# Mutating a nanobody against an Enterovibrio HPr domain-containing protein

The target is an HPr domain-containing protein from Enterovibrio.

Target sequence: MEEHVKAKVWLTGGFDLHVRPAARLARLMQGYDARVELAETVDGPWVCATRQAALVRLKLRSDYPVYIRASGQDKIAAMSVIVDCLEGVDCQQRENR

Starting nanobody, numbered sequentially along the chain: EVQLQASGGGFVQPGGSLRLSCAASGSLRRFLAMGWFRQAPGKEREFVSAINLDDPSDSYYADSVKGRFTISRDNSKNTVYLQMNSLRAEDTATYYCAPEKVPLLESSYDYWGQGTQVTVSS

In silico complex, binder last:
């Protein structure tokens, strides 16, 4: 059975995963040899982080937790990057509005 | 801010049992899991076990403790337990608990507390 690295994060206040941040996240995740998935609950349903439209349909918001799982060769690196992005350190600093 | 207190350590003969408790003050809402770690003198701190706070059926064990240790949670309290059976001399260490956002990776939380000493000796 393939092992997942798992995480729980909260989007930083004022940051929501709308069309533009979702597009940036999807592009960022495409650079890793890993399957990274997000969900609104610990049991899913799981959405691939490389799919912008699917990310937007989740409607992830700062007042709700986001569950993440990653598998594959780059799972550790990919998890670190997406956690930092969703917590707003890099994504908020680089987001153009 | 979360403060964690590990307790329940002691002296025990090889093959004996102990039950450790980790009580949390403050909110664990931002964390996926609670983990147990241990550190023997002259060694680096190592992962022992963790339990998913949002899905207690989802638990993790280091290979060295699988089948001997069982992690559990009191649903009515902010308390996690580590039942340690079939203890061996190599289990001698100070045991710490810490919350985790990413189980099996380095914990990002800086507070480890004093820990609780487990000594397995004849």
């Amino acid at each position: 059975m393939e092992e997942h690295v798992k995480a729980k994060v909260w989007l930083t206040g004022g940051f929501d995963l709308h069309v533009r941040p979702a597009a940036r996240l999807a592009r960022l995740m495409q650079g890793y040899d890993a399957r990274v998935e997000l969900a609104e609950t610990v049991d899913g349903p799981w959405v691939c982080a490389t799919r912008q439209a699917a990310l937007v349909r989740l409607k992830l918001r700062s007042d709700y937790p986001v569950y993440i799982r990653a598998s594959g060769q780059d799972k550790i690196a990919a998890m670190s990057v997406i956690v930092d992005c969703l917590e707003g350190v890099d994504c908020q600093q680089r987001e153009n509005r | 801010e979360v403060q964690l207190q590990a307790s329940g350590g002691g002296f025990v003969q090889p093959g004996g049992s102990l039950r450790l408790s980790c009580a949390a003050s403050g909110s664990l809402r931002r964390f996926l899991a609670m983990g147990w770690f241990r550190q023997a003198p002259g060694k680096e701190r190592e992962f022992v076990s963790a339990i998913n706070l949002d899905d207690p059926s989802d638990s993790y064990y280091a290979d060295s403790v699988k089948g001997r240790f069982t992690i559990s949670r009191d649903n009515s309290k902010n308390t996690v337990y580590l039942q340690m059976n079939s203890l061996r001399a190599e289990d001698t260490a100070t045991y710490y608990c810490a919350p985790e956002k990413v189980p099996l990776l380095e914990s990002s939380y800086d507070y480890w507390g004093q820990g609780t000493q487990v000594t397995v000796s004849s």

Every structure and outcome here is a computed prediction, not an experimental measurement.

## 1. N to D at position 52, D to E at position 54

In the binder's CDR2, N52 grazes target V42. D54 forms a salt bridge with target K8, hydrogen bonds to Y67, and rests against V42 and Y67.

The variant is predicted to be a weaker binder than its parent, the starting nanobody, and is dropped. It yields no reliable bound structure. Added charge near nonpolar V42 or the longer acid at 54 could be responsible.

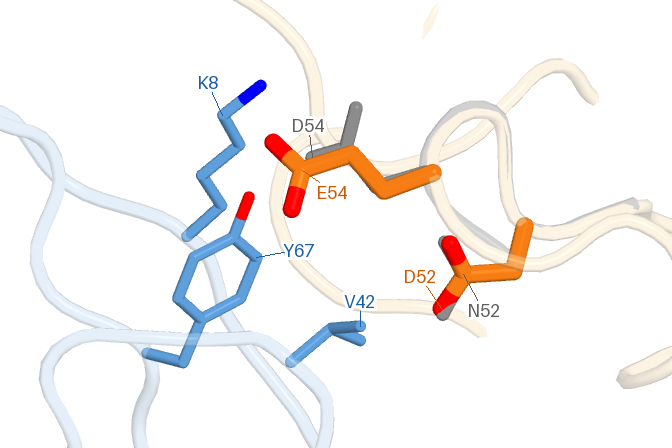
N to D at position 52 and D to E at position 54, laid onto the parent's pose, with old side chains gray, new ones orange, and target K8, V42 and Y67 blue. Each close-up shows one of several predicted models, with close polar atoms joined by dashes; the text counts only contacts that most of the models share.

## 2. L to D at position 105

Binder L105, in CDR3, lies against I76 on a target helix.

Predicted binding strength is lower than for the parent, which stays. The model cannot place the variant with confidence. With the loop in its present form, trading a nonpolar contact for a charge may be costly.

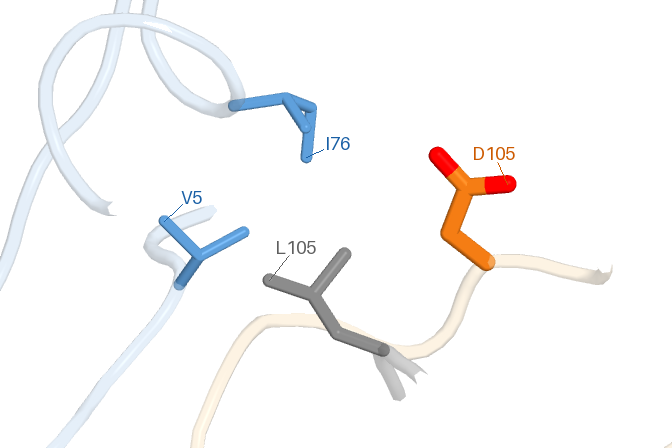
L to D at position 105, with target V5 and I76.

## 3. L to F at position 105

The same binder leucine, which touches target I76, becomes aromatic.

Predicted affinity stays about the same, so leucine remains. F105 keeps I76 and also reaches target M79. The patch seems to have room for a ring without rewarding it.

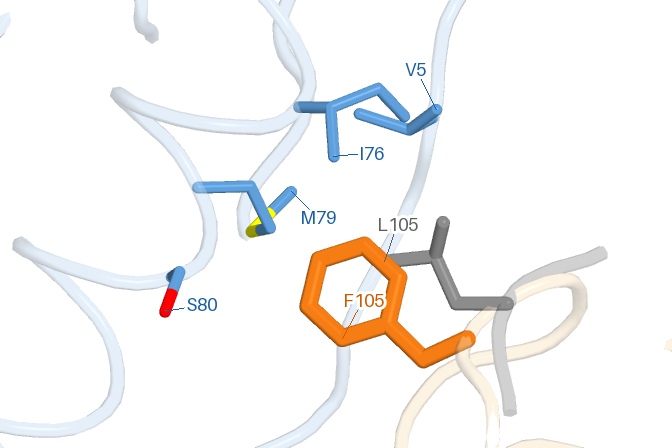
L to F at position 105, with target V5, I76, M79 and S80.

## 4. E to G at position 100, D to A at position 110

Neither of these CDR3 acids has a lasting contact with the target.

Together, the mutations favorably shift predicted binding, and this design becomes the parent. G100 and A110 make no steady contact either, but binder F31 gains a backbone hydrogen bond to target K8, and binder K101 settles against target E87. The effect looks indirect, perhaps through glycine's flexibility or reduced negative charge.

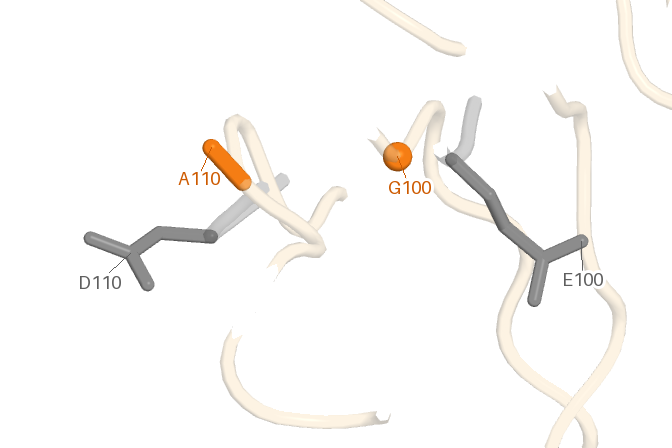
E to G at position 100 and D to A at position 110, with no target residue near enough to draw.

## 5. F to H at position 31, D to S at position 54

Binder F31, in CDR1, bonds to target K8 through its backbone. D54 pairs with that lysine's charge and contacts target V42 and Y67.

The model predicts a large loss in affinity, and the pair is discarded. No dependable complex emerges. Serine cannot form the salt bridge, a plausible cause, although the more polar ring at 31 may also matter.

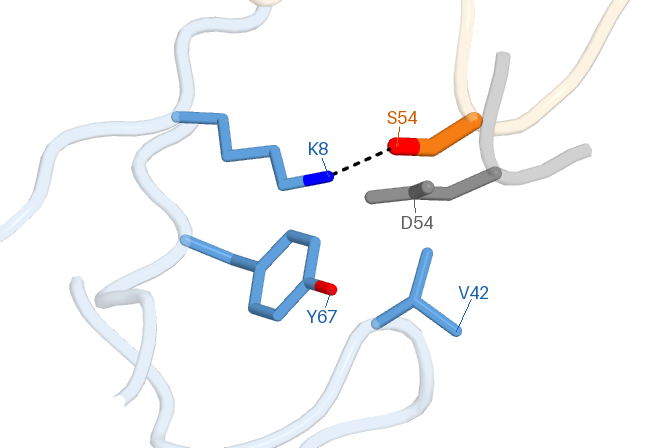
D to S at position 54, with target K8, V42 and Y67.

## 6. S to A at position 107

Binder S107, in CDR3, has no consistent partner on the target.

The model expects binding to hold, and the parent is unchanged. A107 also stays clear of the target, so the hydroxyl appears to contribute little.

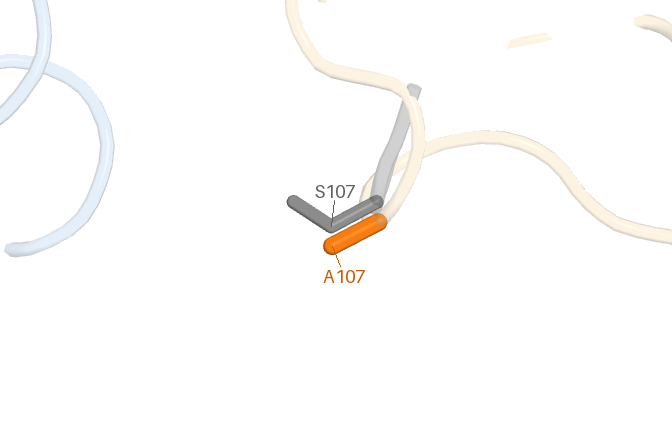
S to A at position 107, with no target residue within drawing range.

## 7. D to Q at position 58

Binder D58, in CDR2, forms a salt bridge with K6 on a target strand.

Set against the parent, the variant is a weaker predicted binder and is not kept. Q58 only brushes K6, while binder L105 picks up target S80. A neutral amide is probably a poor substitute for the acid's attraction to lysine.

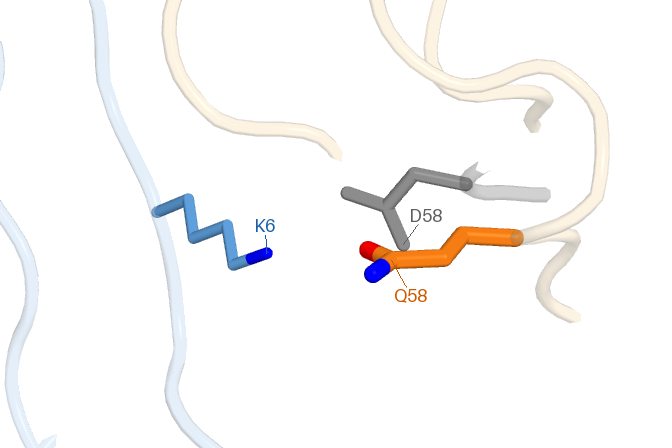
D to Q at position 58, with target K6.

## 8. R to M at position 29, L to Y at position 32

In CDR1, binder R29 makes a backbone hydrogen bond to target K8 and leans on W10. Binder L32 nestles among target K6, A7, K8 and Y67.

Modelled binding strength is lower than for the parent, which stands. M29 hardly reaches K8 or W10, and Y32 keeps K6, A7 and K8 but loses Y67. Binder D54 also loses Y67, and F31 its bond to K8, though L105 gains target S80. Tyrosine's bulk or arginine's removal may unsettle both CDR1 and CDR2.

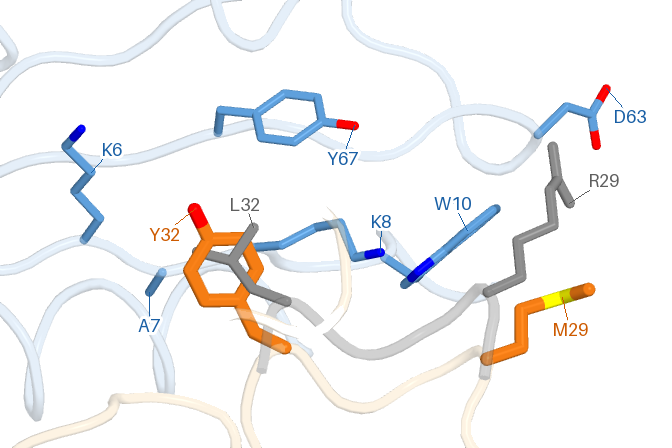
R to M at position 29 and L to Y at position 32, with target K6, A7, K8, W10, D63 and Y67.

## 9. R to V at position 29, L to Q at position 32

Binder R29, beside target K8 and W10, becomes short and branched. L32, against target K6 to K8 and Y67, becomes polar.

Predicted affinity goes down sharply, and neither mutation is kept. The binding mode is unresolved. Valine may be too short to cover W10, and glutamine may suit leucine's nonpolar surroundings poorly.

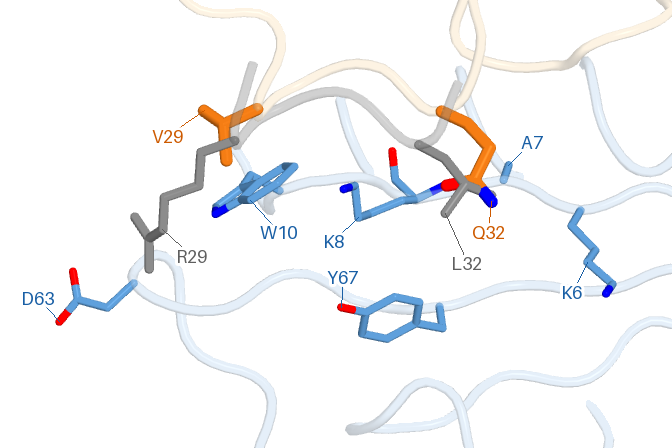
R to V at position 29 and L to Q at position 32, with target K6, A7, K8, W10, D63 and Y67.

## 10. D to K at position 58, L to F at position 104

Binder D58 pairs with target K6, while L104 in CDR3 has no steady contact.

These mutations shift predicted binding very unfavorably and are dropped. The model finds no convincing placement. Lysine facing K6 would turn attraction into repulsion, which fits the glutamine result, but F104 may share the blame.

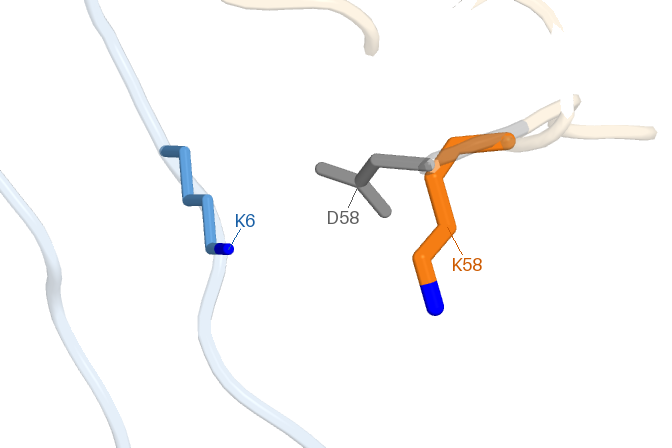
D to K at position 58, with target K6.

## 11. F to Y at position 31, D to E at position 54

Binder F31 has its backbone bond to target K8, and D54 engages target K8, V42 and Y67.

The model predicts rough parity in affinity, so the parent remains. E54 keeps the salt bridge and the hydrogen bond to Y67 but leaves V42. Y31 merely skims K8, binder L32 loses Y67, and L105 gains target S80. Either acid seems workable at 54, which casts suspicion on D52 in design 1, although the backgrounds differ.

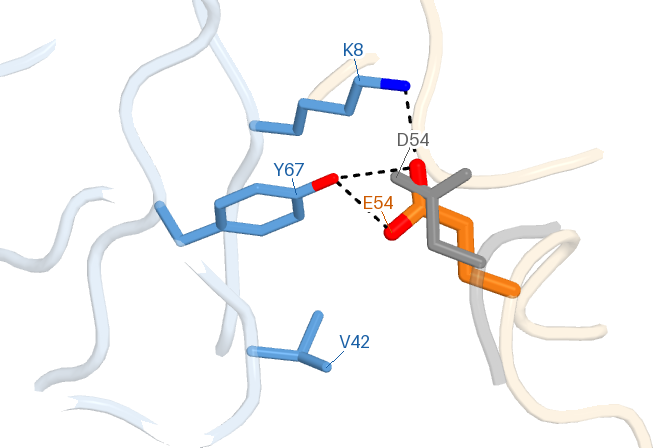
D to E at position 54, with target K8, V42 and Y67.

## 12. R to E at position 30, P to I at position 103

Binder R30, in CDR1, rests on target W10. P103, in CDR3, makes only glancing contact with target K6.

The model expects binding to rise, and this design becomes the parent. I103 lies against K6 and forms a backbone-to-backbone hydrogen bond with it. Binder Y60, in the framework, also bonds to K6. Binder V102 moves from target A7 to V5, and L105 sits against I76. Binder K101 gives up its backbone bond to K8 and its close packing with E87.

Proline lacks a backbone NH, so replacing it may let CDR3 pair with the target strand. E30 sits near the like charge of target E87, which looks unhelpful, but neither mutation is tested alone.

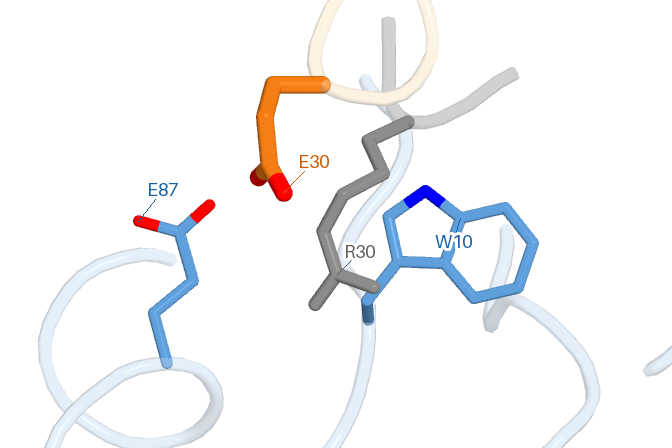
R to E at position 30, with target W10 and E87.

## 13. L to D at position 105

Binder L105 touches target I76, now from a CDR3 carrying G100, I103 and A110.

The variant is predicted to be a stronger binder and becomes the parent. D105 still lies against I76, so the contacts do not explain the gain. This mutation lowered predicted affinity in design 2. Perhaps the rearranged loop now leaves the carboxylate exposed to water. A mutation's effect can reverse when its neighbors change.

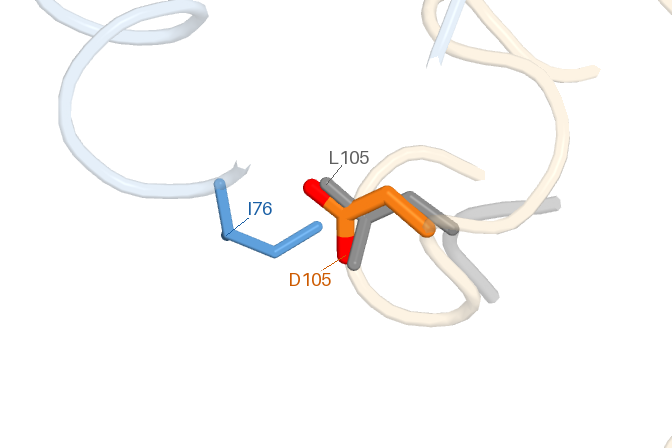
L to D at position 105, with target I76.

## 14. A to D at position 110

Binder A110 has no steady target contact, and this mutation restores the starting residue.

Computed binding strength is about level with the parent, so alanine stays. D110 also finds no partner. This hints that G100 drove the gain in design 4, although the loop has since changed.

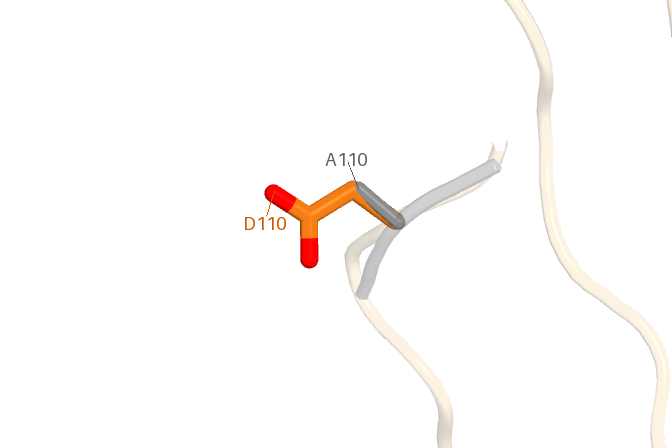
A to D at position 110, with no target residue close enough to show.

## 15. R to Y at position 29

Binder R29 now makes backbone hydrogen bonds to target K8 and W10, and lies against W10.

Predicted affinity goes down steeply, and arginine is retained. Y29 keeps the K8 bond and the W10 packing but loses the bond to W10. CDR3 slips toward its earlier arrangement: binder K101 regains its backbone bond to K8, V102 returns from target V5 to A7, and D105 leaves I76. Binder D55 also loses target V42. The rigid ring may shift how the whole nanobody sits.

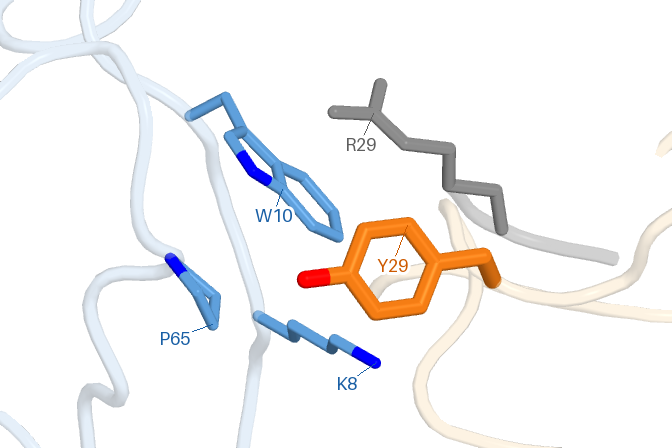
R to Y at position 29, with target K8, W10 and P65.

## 16. L to D at position 32

Binder L32 fills the space among target K6, A7, K8 and Y67.

This mutation shifts predicted binding strongly for the worse and is discarded. No trustworthy bound structure results. Despite the nearby lysines, the site probably offers their nonpolar stems rather than their charged tips, making an acid costly to bury.

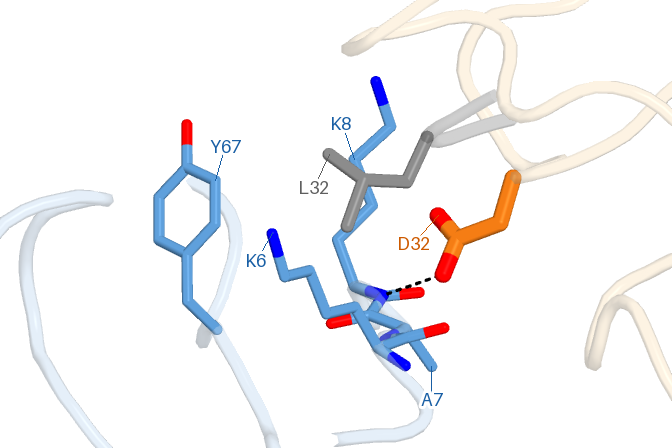
L to D at position 32, with target K6, A7, K8 and Y67.

## The final design and what the target wants

The best is design 13, which carries E30, G100, I103, D105 and A110. It is predicted to bind far better than the starting nanobody, with moderate confidence in the interface.

Final sequence: EVQLQASGGGFVQPGGSLRLSCAASGSLREFLAMGWFRQAPGKEREFVSAINLDDPSDSYYADSVKGRFTISRDNSKNTVYLQMNSLRAEDTATYYCAPGKVILDESSYAYWGQGTQVTVSS

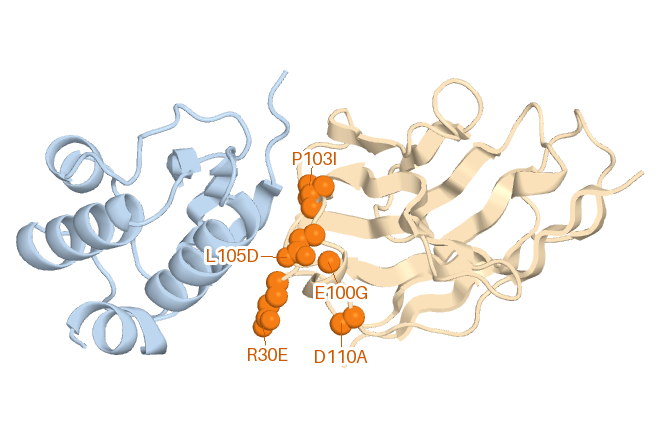
The final complex, with the target pale blue, the binder pale orange, and side chains that differ from the start as orange spheres.

The predictions favor a binder that grips the target strand from V5 to W10. In CDR1, they favor arginine at 29 against target W10 and leucine at 32 beside K6 to K8 and Y67. In CDR2, they favor an acid at 54 for target K8 and Y67, and aspartate at 58 for K6, supported by binder Y60.

In CDR3, the favored design pairs K101 with target E87, sets nonpolar V102 against V5 and M79, and bonds the backbone of I103 to K6. Position 105, beside target I76, depends on context, with aspartate favored only in the remodelled loop. Positions 107 and 110 appear tolerant.

The predictions argue against removing the acids that face the target's lysines, replacing R29, or putting a polar or bulky residue at 32, though several of these changes appear only in pairs.